User: The target is a VOC domain-containing protein from Actinomycetes: MADATTPSREVKFIFLSTNNIDESVKFYTETLGFPLKFRDGDHFAAIDGGNITIALCTEIDHPIPGQVVVGIKSDDPDRDAALVDANGGGIHTDAYDDAHERRAVVFDGEGNGLTFYRSLYR

The starting minibinder is: MSEDEVLREILELVFPDDYEDMIYMVAKGLGRNPEVAEYILEMAEEAVERLRREGKEADAEELARLARELERLVRAR

Co-folded model of the target and the binder:
């Protein structure tokens, strides 16, 4: 059926770069009023953006440091990365497993960063 | 229960709508930095209060139990 051969893709994250997690968390939670979902020390925080999570990352956790990267939950990150690469984009990082997910990091045809990920958690 | 299993069940109760998306970030953080456990326990405590206000006492009791177990497992590291 279409669902078996047409994988689901859903934008779930926006990865933003920061050099100061404390100030960024303060800005998003106090100035803009978004709830904090989760924080990992001085290098990562997840902000509840409603329908999307704003992932505040230092270089350690960012898929492409210095950029905004769109995070896309995908049924098949390998296929989606190959699709982008074949259609005018490019590969930043080939698909790989990391902890509880498989992810690939790519550029669209205009240099915008995208990551495709699938949860390996069951 | 293993640490991963305890964390899984905690996140299902704390983030019932999006735990699959959260498990990666939280598990990776906990593996790198045990201080993440303190934040997880704070989130669990807040969720216990929420569940009790919603009348979900069995879930609240289970979450409180899981939080104590996570704390024990992390301290045993």
């Amino acid at each position: 059926m279409a669902d078996a051969t047409t994988p689901s893709r859903e934008v779930k994250f926006i990865f933003l770069s920061t050099n100061n997690i404390d100030e960024s968390v303060k800005f998003y939670t106090e100035t803009l009023g978004f709830p904090l979902k989760f924080r990992d020390g001085d290098h990562f925080a997840a902000i509840d953006g409603g329908n999307i999570t704003i992932a505040l990352c230092t270089e350690i956790d960012h898929p492409i440091p210095g950029q905004v990267v769109v995070g896309i939950k995908s049924d098949d990150p390998d296929r989606d990365a190959a699709l982008v690469d074949a259609n005018g984009g490019g590969i930043h990082t080939d698909a790989y497993d990391d902890a509880h997910e498989r992810r690939a990091v790519v550029f669209d045809g205009e240099g915008n960063g995208l990551t495709f990920y699938r949860s390996l958690y069951r | 229960m293993s640490e991963d299993e305890v964390l899984r069940e905690i996140l299902e109760l704390v983030f019932p709508d999006d735990y699959e998306d959260m498990i990666y970030m939280v598990a990776k953080g906990l593996g790198r930095n045990p201080e993440v456990a303190e934040y997880i326990l704070e989130m669990a405590e807040e969720a216990v209060e929420r569940l009790r206000r919603e009348g979900k006492e069995a879930d609240a009791e289970e979450l409180a139990r899981l939080a104590r177990e996570l704390e024990r497992l992390v301290r045993a590291r």

What is the site like?

Model: The target's strands present aromatic F13, F15, F38 and F44, with charged residues such as K12, K37 and D40 nearby. Its loops add D98, H100 and Y121. All structures and binding changes here are computed predictions, not observations.

User: If the binder carried V36→H, would it bind more strongly?

Model: No, predicted binding stays about the same. Neither version of this helix 3 position yields a reliable pose to interpret. The start remains the running best.

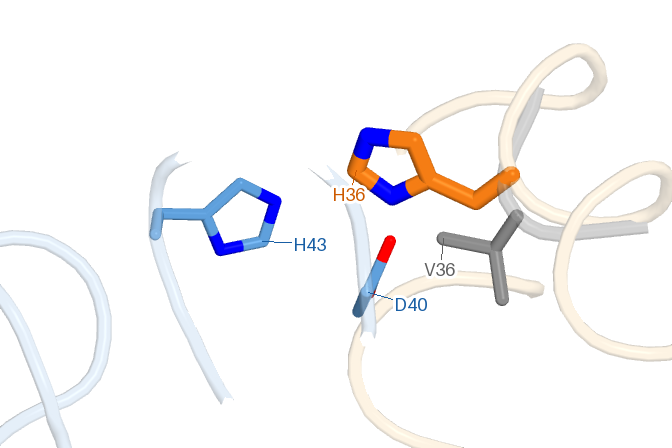
V36→H near target D40 and H43, with the old binder overlaid on the new pose (old side chain gray, new orange, target blue). The close-ups each come from a single predicted structure, whose polar contacts are dashed; the description keeps to bonds found in a majority of the models.

User: How do D21→A and Y24→M alter recognition of the target?

Model: Predicted recognition worsens. Helix 2 gives up a charge and an aromatic ring, but with both poses uncertain, the cause is unclear. Neither mutation is kept.

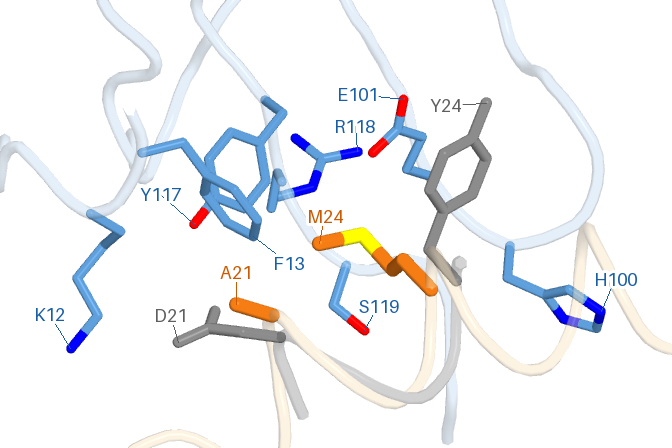
D21→A and Y24→M near target K12, F13, H100 and Y117.

User: Gain, loss or no change from I23→T with M25→Y?

Model: A predicted gain, and the new running best. The binder now adopts a well-defined pose. On helix 2, T23 rests against target Y121, while Y25 meets target F13, F15 and F44 and hydrogen-bonds to R103. Tyrosine plausibly suits an aromatic patch with a polar edge, though either mutation could contribute.

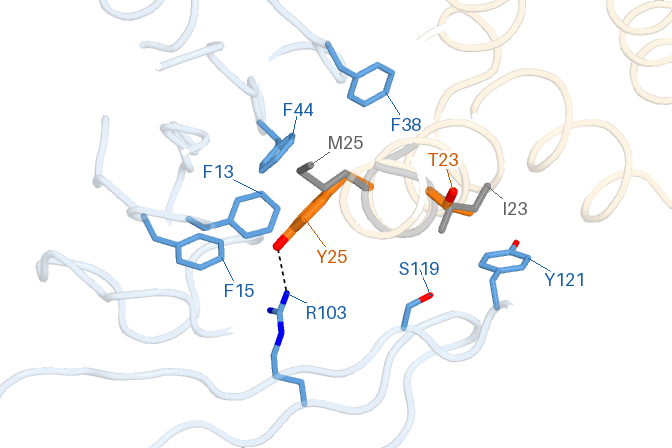
I23→T and M25→Y near target F13, F44, R103 and Y121.

User: Does the D18→Y variant improve binding?

Model: No, it is a predicted regression. The binder's loop residue D18 forms a salt bridge with target K37, which uncharged tyrosine cannot replace, and the pose becomes uncertain. D18 stays.

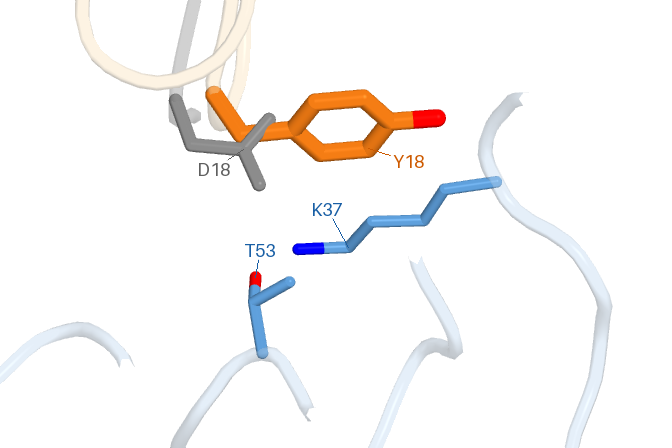
D18→Y near target K37 and T53.

User: Is Y39→V harmful or helpful to the complex?

Model: Helpful, by prediction, so it joins the running best. Both side chains lean from helix 3 onto target F38, while binder V36 loses contact with target D40. The smaller residue may fit more easily, but the contacts do not explain the gain.

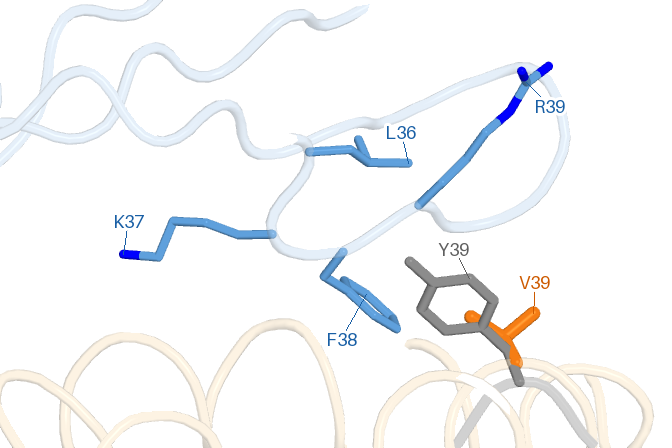
Y39→V near target K37, F38 and R39.

User: Would binding get stronger with V36→A?

Model: No, it is expected to weaken. Binder V36 lies against target F38, whereas alanine makes no lasting contact, probably because it is too short to help cover that ring. V36 stays.

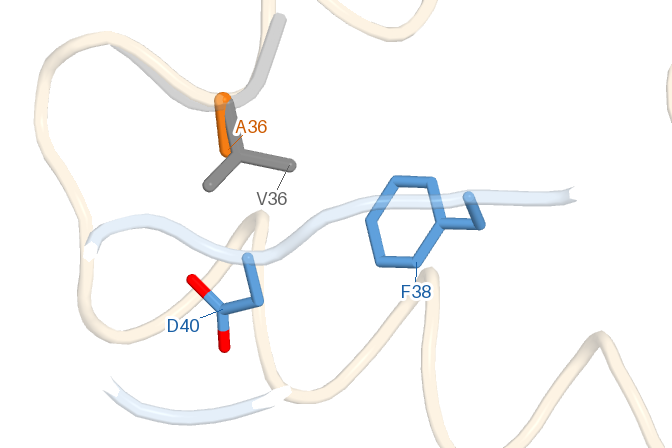
V36→A near target F38 and D40.

User: How does R32→I affect recognition?

Model: Modelled recognition worsens. On helix 2, R32 forms salt bridges with target D40 and D61 and a hydrogen bond to H43. Isoleucine keeps none of these, and a nonpolar group may sit poorly beside this acidic patch. R32 stays.

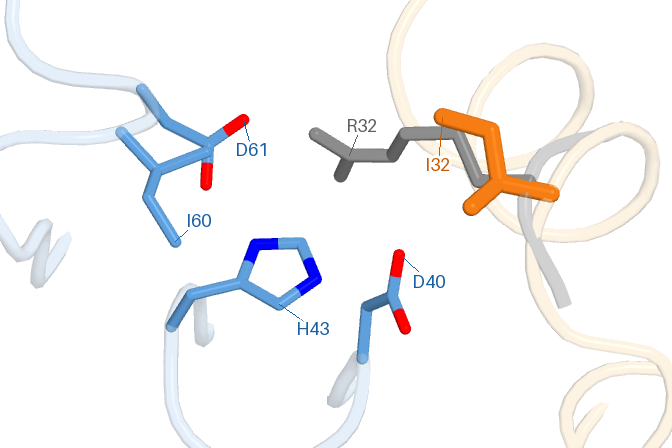
R32→I near target D40, H43 and D61.

User: Gain, loss or no change from Y24→H with Y25→P?

Model: A large predicted loss, so both are dropped. Binder H24 still touches target D98 and E101 but leaves H100. Binder P25 lacks tyrosine's contact with target F13 and its hydrogen bond to R103. Proline may also distort helix 2, although the mutations' effects cannot be separated.

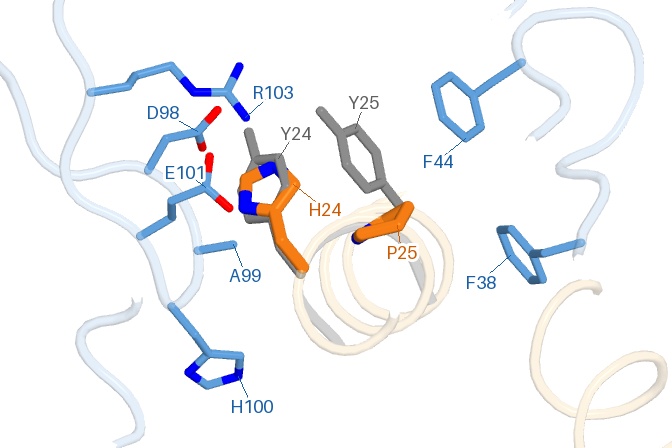
Y24→H and Y25→P near target F38, F44, D98 and R103.

User: Is the R32→T variant an improvement?

Model: No, predicted binding is neither better nor worse, and R32 stays. Threonine gives up both salt bridges and only grazes target D40, but binder N33 and V36 gain contacts with that residue. Those bridges therefore seem dispensable, with a small polar side chain perhaps better tolerated than isoleucine.

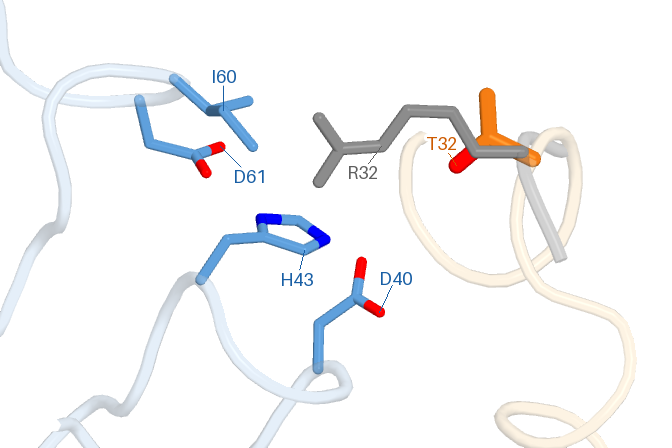
R32→T near target D40, H43 and D61.

User: Are L7→V and Y24→W together harmful or helpful?

Model: Very harmful in the prediction, and neither is kept. Position 7 on helix 1 has no stable target contact either way. Binder W24 still meets target D98, H100 and E101 but loses tyrosine's hydrogen bond to D98. That loss, the added bulk or altered packing within the binder could be responsible.

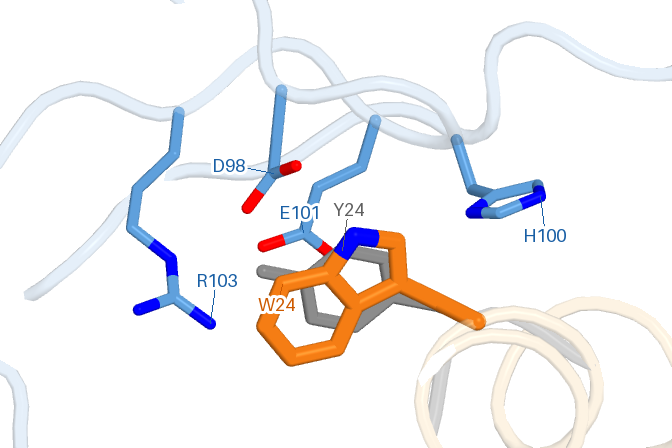
Y24→W near target D98, H100 and E101.

User: If the binder carried T23→I and Y24→K, would it bind more strongly?

Model: Yes, predicted binding strengthens, making this the running best. Binder K24 replaces tyrosine's hydrogen bond with salt bridges to target D98 and E101, despite the like charge of target R103 nearby. The restored I23 touches target H100 as well as Y121. Both charge pairing and broader packing may help.

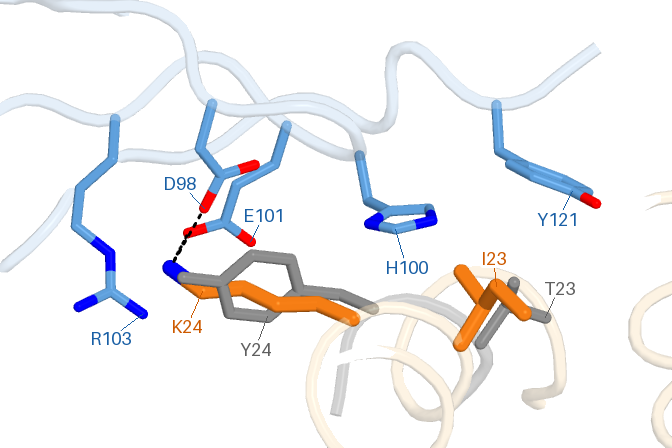
T23→I and Y24→K near target D98, H100, E101 and Y121.

User: How do A27→N and R32→N alter recognition?

Model: Predicted recognition worsens sharply, so neither carries forward. On helix 2, N27 hydrogen-bonds to target H100, which alanine only brushes, while N32 loses arginine's contacts with target D40, D61 and H43. Since threonine is tolerated at 32, the missing salt bridges alone are an unlikely explanation.

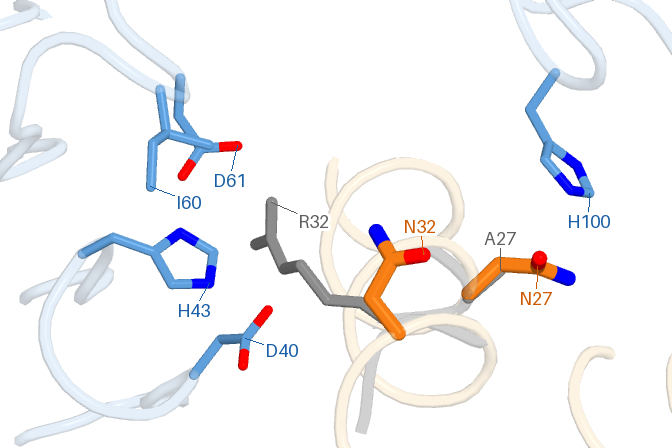
A27→N and R32→N near target D40, D61 and H100.

User: Gain, loss or no change from D21→F?

Model: A predicted loss. On helix 2, D21 forms salt bridges with target K12 and K73 and a hydrogen bond to Y117. Phenylalanine lies against target F13, F15 and Y117, but this apparently cannot replace the polar network. D21 stays.

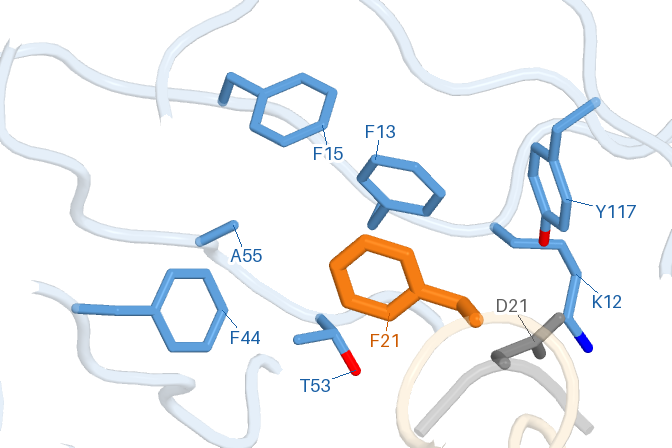
D21→F near target K12, F13, F15 and Y117.

User: Does the D4→E variant improve binding?

Model: No, computed binding is much the same, and D4 stays. The longer glutamate reaches from helix 1 to hydrogen-bond with target H100, which aspartate hardly touches. Competition from water may leave that bond worth little.

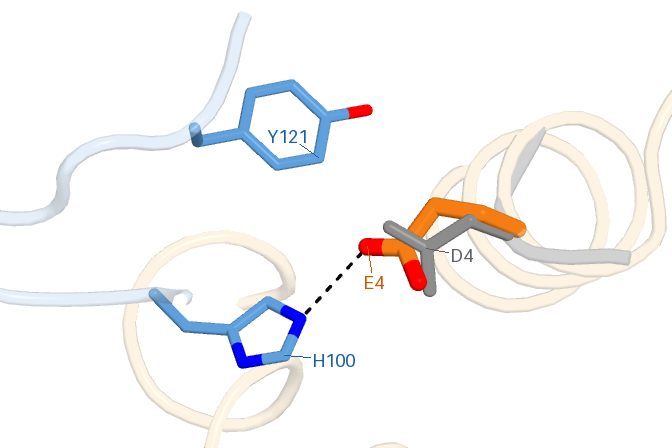
D4→E near target H100 and Y121.

User: Is D18→A harmful or helpful?

Model: It is predicted to be very harmful. The salt bridge to target K37 is lost, and the pose becomes unreliable. With both a small and a large replacement faring worse, the negative charge probably matters. D18 stays.

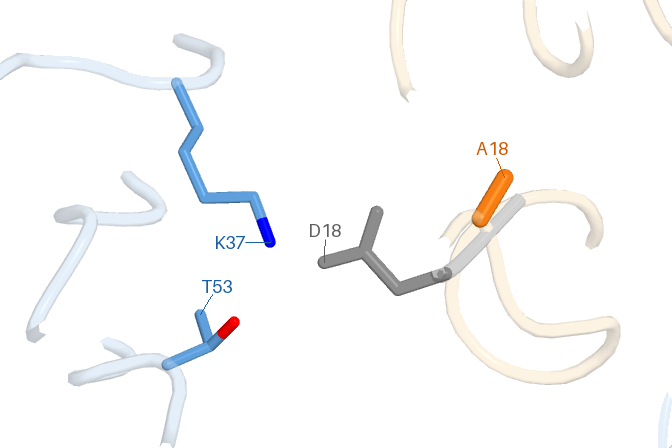
D18→A near target K37 and T53, with the variant overlaid on the earlier pose.

User: Would Y25→I strengthen binding?

Model: No, predicted binding weakens greatly, so Y25 stays. Isoleucine still touches target F13 and F44 and adds F38, but it has neither an aromatic ring nor a hydroxyl for target R103. Hydrophobic contact alone seems insufficient here.

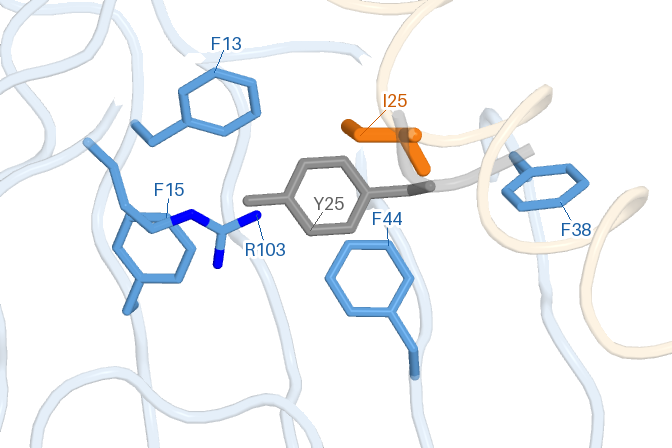
Y25→I near target F13, F38, F44 and R103.

User: Which design is best overall?

Model: The variant carrying Y24→K, M25→Y and Y39→V has a confidently modelled interface and is predicted to bind far better than the start. Its sequence is: MSEDEVLREILELVFPDDYEDMIKYVAKGLGRNPEVAEVILEMAEEAVERLRREGKEADAEELARLARELERLVRAR

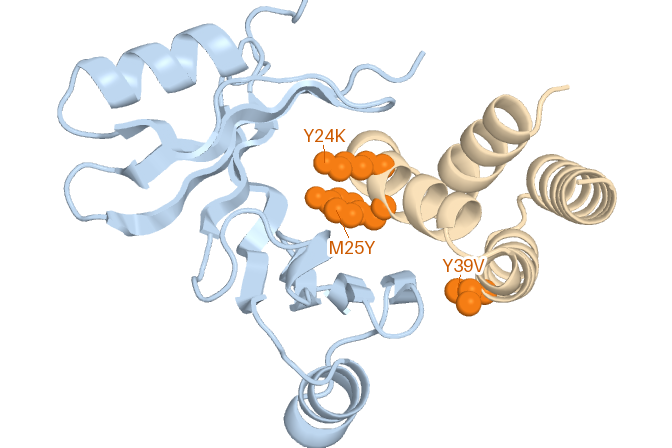
The final complex, with the target pale blue, the binder pale orange and side chains that differ from the start as orange spheres.

User: What does this target want from a binder?

Model: The predictions favor an aromatic centre surrounded by matched charges. At binder position 25, they favor tyrosine, which meets target F13 and F44 while hydrogen-bonding to R103. They favor aspartate at 18, facing target K37, and at 21, facing target K12 and K73. Binder I23 and K24 are favored as a pair, with isoleucine against target H100 and Y121 and lysine bridging target D98 and E101. Valines at binder positions 36 and 39 cover target F38, and position 32 accepts arginine or threonine.

The predictions argue against removing the binder's charges at 18 or 21, putting isoleucine at 25 or 32, or trimming 36 to alanine. Proline at 25, tryptophan at 24 and asparagines at 27 and 32 also look risky, though each appears only alongside another mutation.